The starting design is a nanobody (VHH) modelled against a BolA-like protein from Meloidogyne. Every structure and binding effect described here, however plausible, is computed rather than measured.

Target: MSSDNLQTESILKLLRGQFPEENGDVVKVEDISGGCGAMFKVSVESTQFEGIPKVKQHKMINEVLKKEIKEMHGIVIETKPLKK

Starting design: QVQLQESGGGLVQAGGSLRLSCAASGRTSSTKAVGWFRQAPGKEREFVAAILFRFDVEKYVDSVKGRFTISRDNSKNTVYLEMNSLKPEDTAVYYCGASDSNVFNKMTVRRINYWGQGTQVTVSS

Backbone model:
Amino acid sequence: MSSDNLQTESILKLLRGQFPEENGDVVKVEDISGGCGAMFKVSVESTQFEGIPKVKQHKMINEVLKKEIKEMHGIVIETKPLKK
Amino acid sequence: QVQLQESGGGLVQAGGSLRLSCAASGRTSSTKAVGWFRQAPGKEREFVAAILFRFDVEKYVDSVKGRFTISRDNSKNTVYLEMNSLKPEDTAVYYCGASDSNVFNKMTVRRINYWGQGTQVTVSS
Repeated sequence: MSSDNLQTESILKLLRGQFPEENGDVVKVEDISGGCGAMFKVSVESTQFEGIPKVKQHKMINEVLKKEIKEMHGIVIETKPLKK
Repeated sequence: QVQLQESGGGLVQAGGSLRLSCAASGRTSSTKAVGWFRQAPGKEREFVAAILFRFDVEKYVDSVKGRFTISRDNSKNTVYLEMNSLKPEDTAVYYCGASDSNVFNKMTVRRINYWGQGTQVTVSS
């Protein structure tokens, strides 16, 4: 099961490459398909989102995960700008 | 190596407009973002605007939102800063800078890999 499916750890690593925790960014990933690796909820809070529209914030997530999303049944994206 | 050349600065009355250009040459394929910064006499160089190539995202400091527009012409390796409704407080030397990083948590001078020489913008009251 876990070896054949996308894993939260793999998705988390990709997101943390763009949204590093050492810069104060917060990244959370949850498998919402009962552990089957088919559907994920991703949540990113970042100063990189400051001053850009929500649609573009979501497009950034889609661009980071564009290969992985093709293998998913669904994705829920949440973004929050952080002020520094 | 990347070389950046600013142009378009000058003297303009308050309320006027200027368009700055940042022409890039050399090995530009590694460049992920271009930003405009400015430095007024006695002050530190501050962020003004940036365009992030991978995500097609523009960022601005609050004091210029709605007045300044950053844009890119890929065919000419040139980034523009269109400055409208200029105010005396916009007076500064404007620098363009190129970054090799897609990560933009802080748009500071330390994240810039290559700088232009600067172009003076003076806004008279």

Numbering is sequential along each chain, with no antibody scheme, and all mutations are in the binder. In CDR2, Phe55 and Val57 pack against a largely helical target patch around Met60, while Arg54 and Glu58 form salt bridges with target Glu63 and Lys56. Binder Lys59 hydrogen-bonds to the backbone of target Gln48 and Glu50. CDR3 reaches target Gln18, Pro20, Asn23, Asp25, Thr47 and Gln48. The best design at each stage, initially this one, is the current lead.

## Trial 1

Q: What do glutamine in place of Glu58 and leucine in place of Phe104 do?

A: They are predicted to impair binding severely, leaving no reliable pose. Glu58 pairs with target Lys56, whereas Phe104 only grazes target Gln48. Losing the charge may matter, but the mutations cannot be separated here.

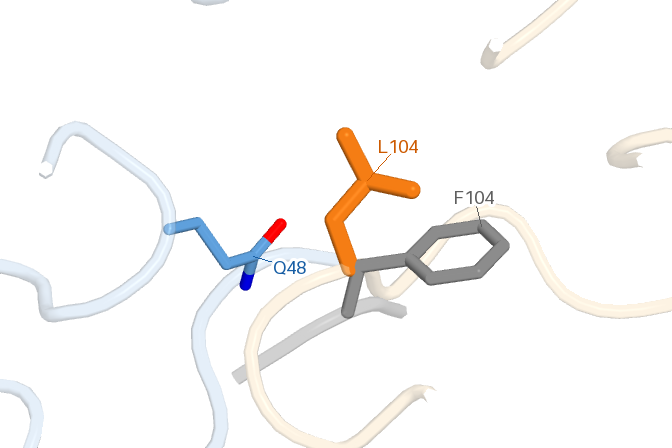
Leucine in place of Phe104 near target Gln48, with the old side chain gray, the new orange and target residues blue. Here and below, any dashes link polar atoms that lie close in one sampled model; the discussion ignores those that don't recur across predictions.

## Trial 2

Q: How does aspartate in place of Asn102 fare?

A: It outperforms in silico and becomes the current lead. Both CDR3 residues bond to target Gln18 through their backbone, so that contact does not explain the gain. Elsewhere, Arg54 trades its salt bridge for a hydrogen bond to target Gln18, and Asn105 leaves target Asn23 and packs against Thr47.

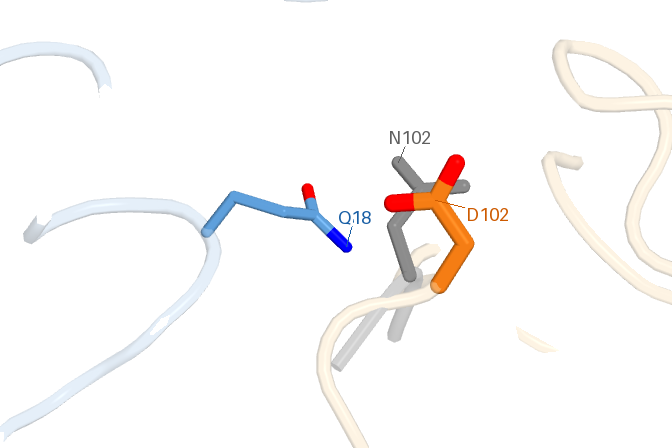
Aspartate in place of Asn102, beside target Gln18.

## Trial 3

Q: What happens with methionine in place of Glu58?

A: Predicted affinity is much lower, and the binder's placement becomes uncertain. Neutral methionine cannot keep the salt bridge to target Lys56, a likely cause.

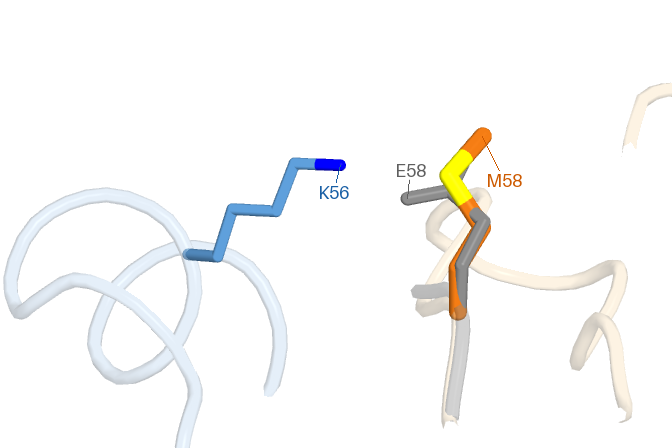
Methionine in place of Glu58, overlaid on the earlier pose near target Lys56.

## Trial 4

Q: What about methionine in place of Glu58 with serine in place of Val103?

A: The pair is inferior to the current lead by the score. Met58 gives up the salt bridge and just brushes target Ile52, while the smaller Ser103 loses valine's packing on target Gln18 and Pro20. A pose does form, unlike with Met58 alone, hinting that serine partly compensates.

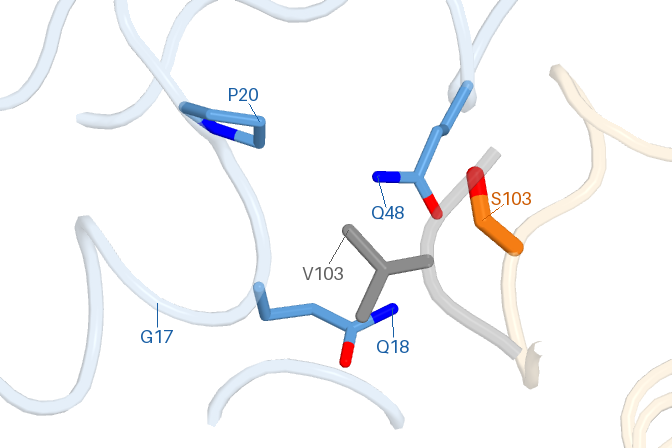
Serine in place of Val103, near target Gln18, Pro20 and Gln48.

## Trial 5

Q: What does tyrosine in place of Asn105 do?

A: It is predicted to be deleterious. The ring reaches target Pro20, Asn23 and Asp25, hydrogen-bonding to the last, but drops asparagine's hold on target Thr47 and Gln48. The new contacts apparently do not repay that loss.

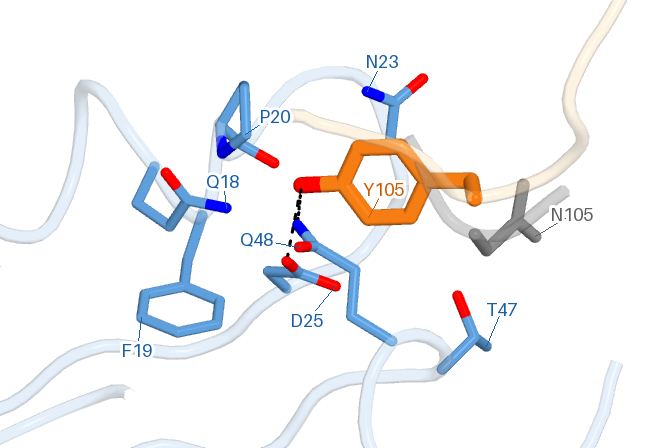
Tyrosine in place of Asn105, among target Pro20, Asn23, Asp25, Thr47 and Gln48.

## Trial 6

Q: How do isoleucine in place of Thr31 and glutamine in place of Lys59 fare?

A: They underperform badly in silico, with no dependable pose. Thr31, in CDR1, has no lasting target contact to lose, whereas Lys59 bonds to the backbone of target Gln48, making its replacement the likelier cause.

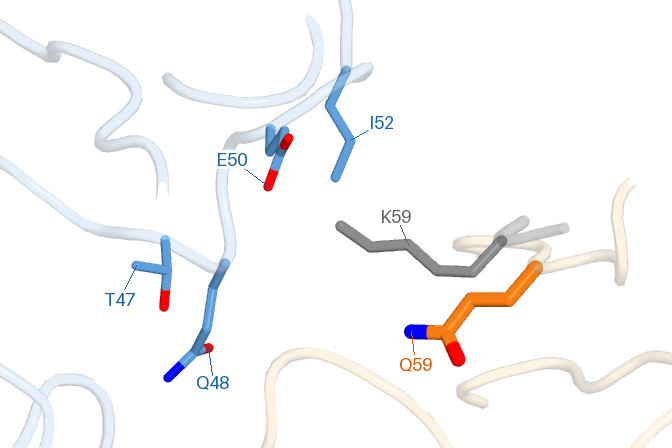
Glutamine in place of Lys59, near target Thr47, Gln48, Glu50 and Ile52.

## Trial 7

Q: And glutamine in place of Lys59 alone?

A: This is predicted to impair binding greatly. The shorter, neutral side chain finds no steady partner, so the bond to target Gln48 goes, as does Asn105's packing there. This mutation could account for the previous result by itself.

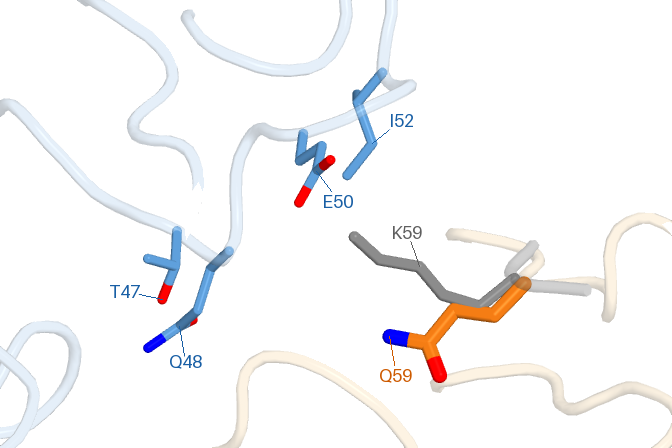
Glutamine in place of Lys59, beside target Gln48 and Glu50.

## Trial 8

Q: What follows from tyrosine in place of Asp102?

A: Predicted affinity is far lower, and no trustworthy complex emerges. Asp102 bonds to target Gln18 through its backbone, so a bulky ring may crowd the site or reshape the loop.

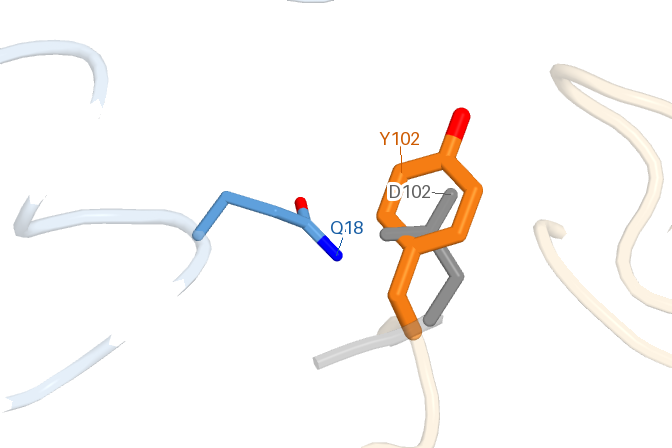
Tyrosine in place of Asp102, overlaid on the earlier pose near target Gln18.

## Trial 9

Q: What about histidine in place of Val103 with tyrosine in place of Asn105?

A: The combination is far inferior by the score. Tyr105 alone still docks, but adding histidine leaves the pose unresolved. Two rings may not fit around target Pro20, where valine packs.

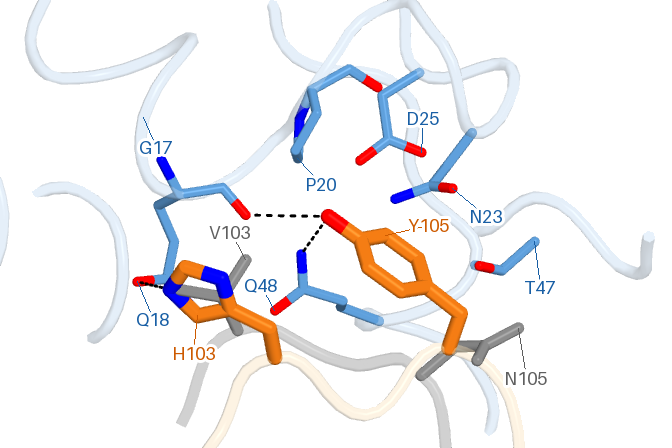
Histidine in place of Val103 and tyrosine in place of Asn105, near target Gln18, Pro20 and Asp25.

## Trial 10

Q: How do leucine in place of Val103 and tryptophan in place of Phe104 fare?

A: They are predicted to be strongly deleterious, with no settled pose. Both add bulk, where valine meets target Gln18 and Pro20 and phenylalanine skims target Gln48. Either could cause crowding.

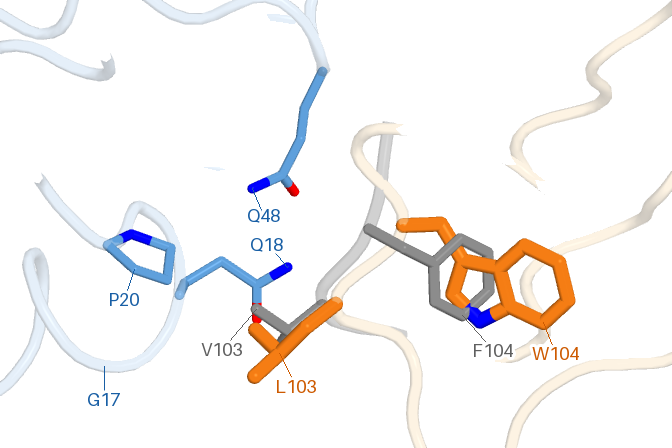
Leucine in place of Val103 and tryptophan in place of Phe104, near target Gln18, Pro20 and Gln48.

## Trial 11

Q: What does glutamine in place of Val57 do?

A: It sharply underperforms in silico and docks unreliably. Valine rests on target Ile52 and Met60, a hydrophobic patch that probably suits a longer, polar side chain poorly.

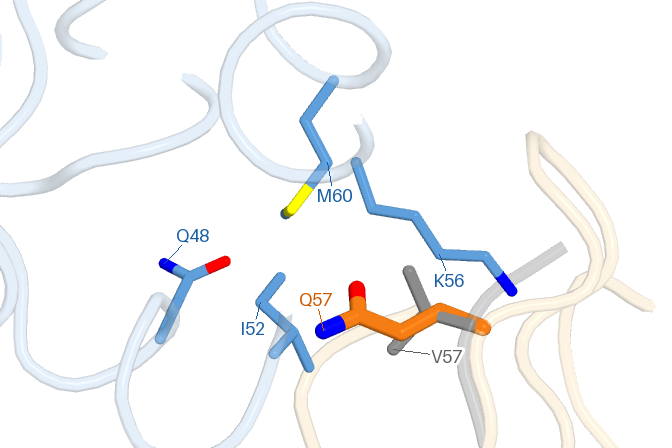
Glutamine in place of Val57, overlaid on the earlier pose near target Ile52 and Met60.

## Trial 12

Q: What happens with methionine in place of Arg54 and threonine in place of Lys59?

A: Predicted affinity is much lower, and the pose is indeterminate. Arg54 bonds to target Gln18 and lies against Glu63, while Lys59 reaches the backbone of target Gln48. Two long, positive hydrogen-bond donors go at once, so neither can be singled out.

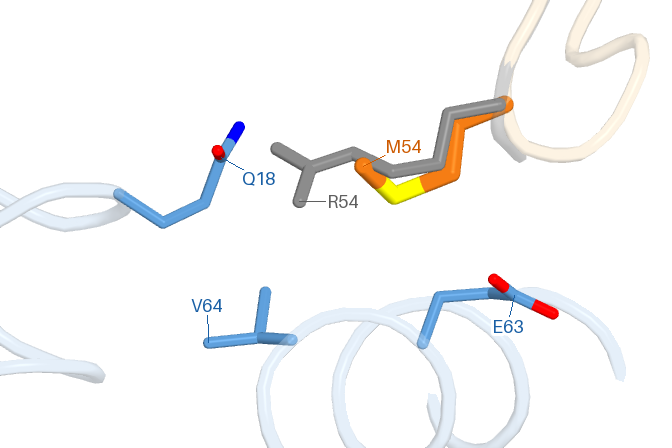
Methionine in place of Arg54, overlaid on the earlier pose near target Gln18 and Glu63.

## Trial 13

Q: What about leucine in place of Phe55 with glutamine in place of Phe104?

A: The variant is greatly inferior by the score and lacks a credible pose. Phe55 covers target Gln18, Met60, Glu63 and Val64, which leucine may be too small to do, though losing Phe104's ring could also contribute.

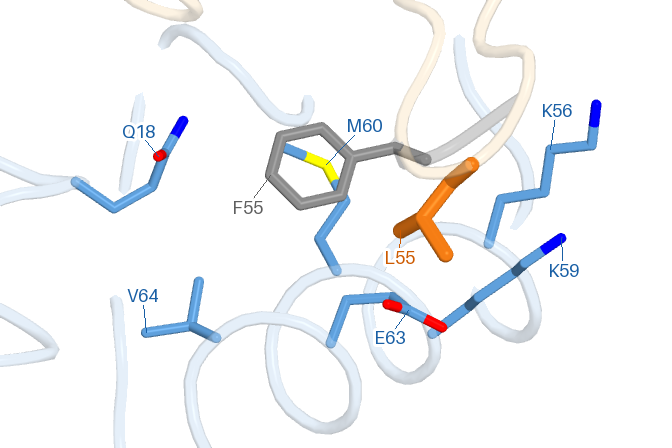
Leucine in place of Phe55, overlaid on the earlier pose near target Gln18, Met60, Glu63 and Val64.

## Trial 14

Q: How do serine in place of Val103 and tyrosine in place of Asn105 fare?

A: Together they are predicted to improve binding, and become the current lead. Ser103 makes only light contact, but Tyr105 now packs against target Pro20, Asn23, Asp25 and Gln48 and hydrogen-bonds to Asp25, Ser46 and Thr47. Binder Lys59 also gains a bond to the backbone of target Thr47. Since tyrosine loses ground beside valine or histidine, the small serine probably gives it room to settle.

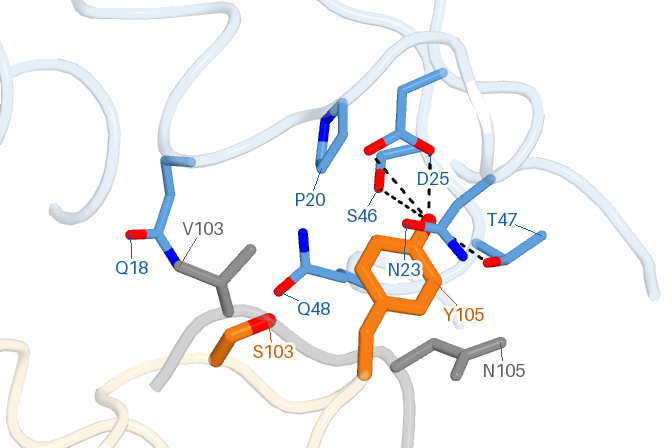
Serine in place of Val103 and tyrosine in place of Asn105, near target Pro20, Asp25, Ser46, Thr47 and Gln48.

## Trial 15

Q: What do glutamine in place of Lys59 and alanine in place of Lys106 do?

A: The pair is superior by the score and takes over as the current lead. Gln59 keeps lysine's bonds to the backbone of target Thr47 and Gln48, adds one to that of Glu50, and packs on Gln48. Framework Lys65 forms a salt bridge with target Glu50, although the like-charged binder Asp62 also comes close. Position 106 has no steady contact before or after. The contrast with trial 7 could reflect Ala106, the altered 103 and 105, or both.

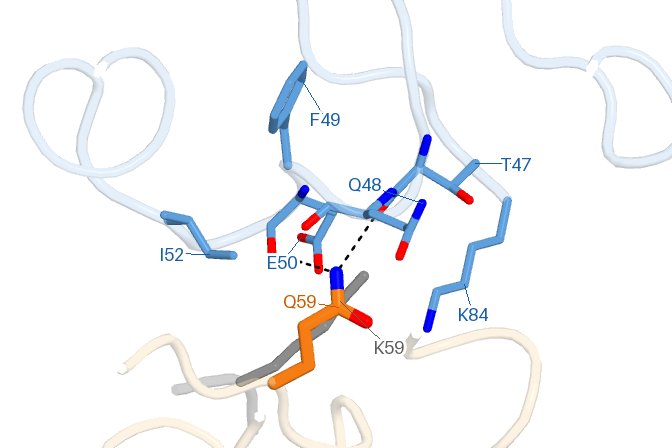
Glutamine in place of Lys59, alongside target Thr47, Gln48 and Glu50.

## Trial 16

Q: What follows from tyrosine in place of Val57?

A: It is predicted to be highly deleterious, with no convincing pose. Valine fits among target Ile52, Lys56 and Met60. Taken with the glutamine result, this suggests little room for larger side chains.

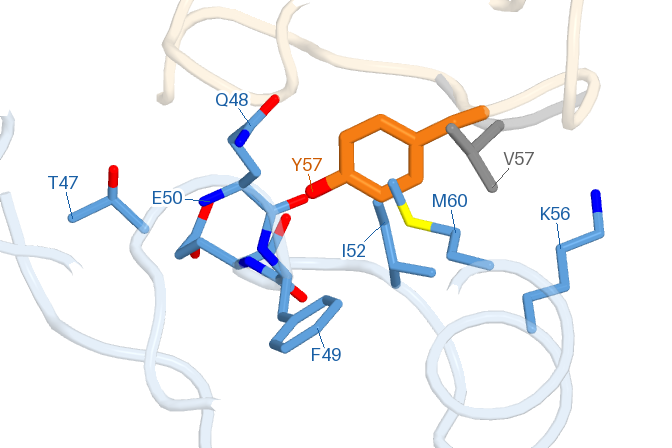
Tyrosine in place of Val57, overlaid on the earlier pose near target Ile52, Lys56 and Met60.

## Trial 17

Q: What about glycine in place of Asp102 with lysine in place of Tyr105?

A: They underperform heavily in silico. Gly102 keeps the backbone bond to target Gln18, but Lys105 retains only target Asn23 and Thr47 of tyrosine's partners. Losing the ring is a plausible cause, though glycine may also loosen the loop.

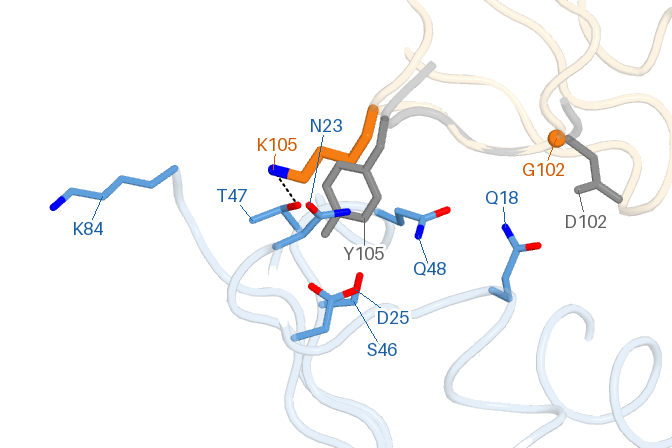
Glycine in place of Asp102 and lysine in place of Tyr105, near target Gln18, Asn23, Asp25 and Thr47.

## Trial 18

Q: What does lysine in place of Phe104 do?

A: Predicted affinity is far lower, and docking is uncertain. In the current lead, Phe104 packs against target Gln48 and Ile52 and bonds to Gln48 through its backbone. A flexible, charged chain probably cannot replace that packing.

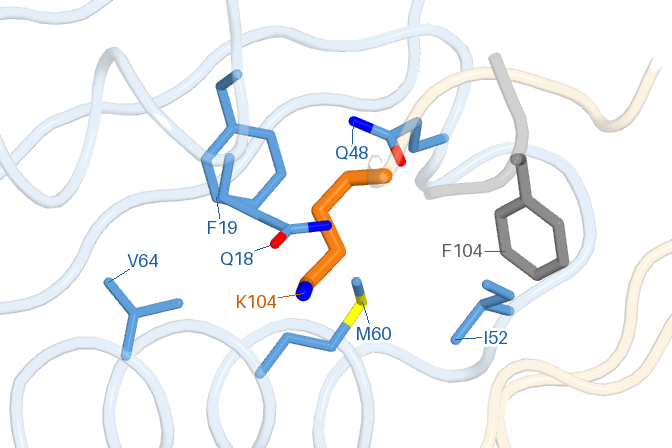
Lysine in place of Phe104, overlaid on the earlier pose near target Gln48 and Ile52.

## What the target wants

The best design comes from trial 15 and carries Gln59, Asp102, Ser103, Tyr105 and Ala106. It is far superior to the start by the score, with a confidently modelled interface.

Final design: QVQLQESGGGLVQAGGSLRLSCAASGRTSSTKAVGWFRQAPGKEREFVAAILFRFDVEQYVDSVKGRFTISRDNSKNTVYLEMNSLKPEDTAVYYCGASDSDSFYAMTVRRINYWGQGTQVTVSS

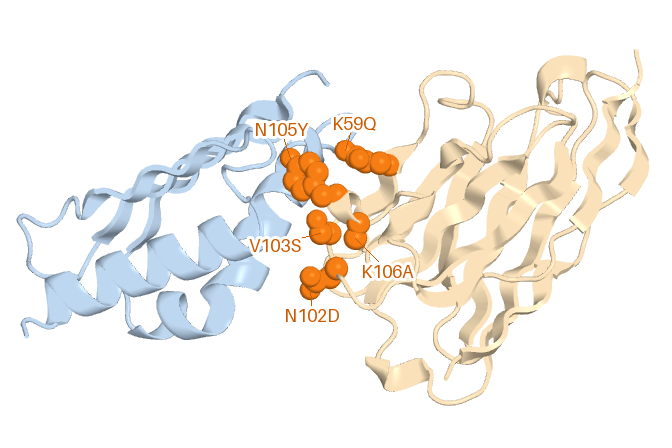
The final complex, with the target pale blue, the binder pale orange and side chains that differ from the start as orange spheres.

In CDR2, the predictions favor a compact hydrophobic Val57 against target Ile52 and Met60, and an acidic Glu58 opposite target Lys56. They also support keeping the aromatic Phe55 over target Met60 and Val64, and the basic Arg54 beside target Glu63, though neither is mutated alone. Position 59 needs to hydrogen-bond to the target backbone around Gln48, which glutamine achieves only alongside Ser103, Tyr105 and Ala106.

In CDR3, they favor aspartate at 102, phenylalanine at 104, and a small serine at 103 paired with tyrosine at 105, spanning target Pro20, Asp25 and Ser46 to Gln48. They argue against extra bulk at 57, 102 or 103, a neutral residue at 58, and lysine at 104. Because the same mutation can help or hurt depending on its neighbors, positions 59, 103 and 105 are best judged together.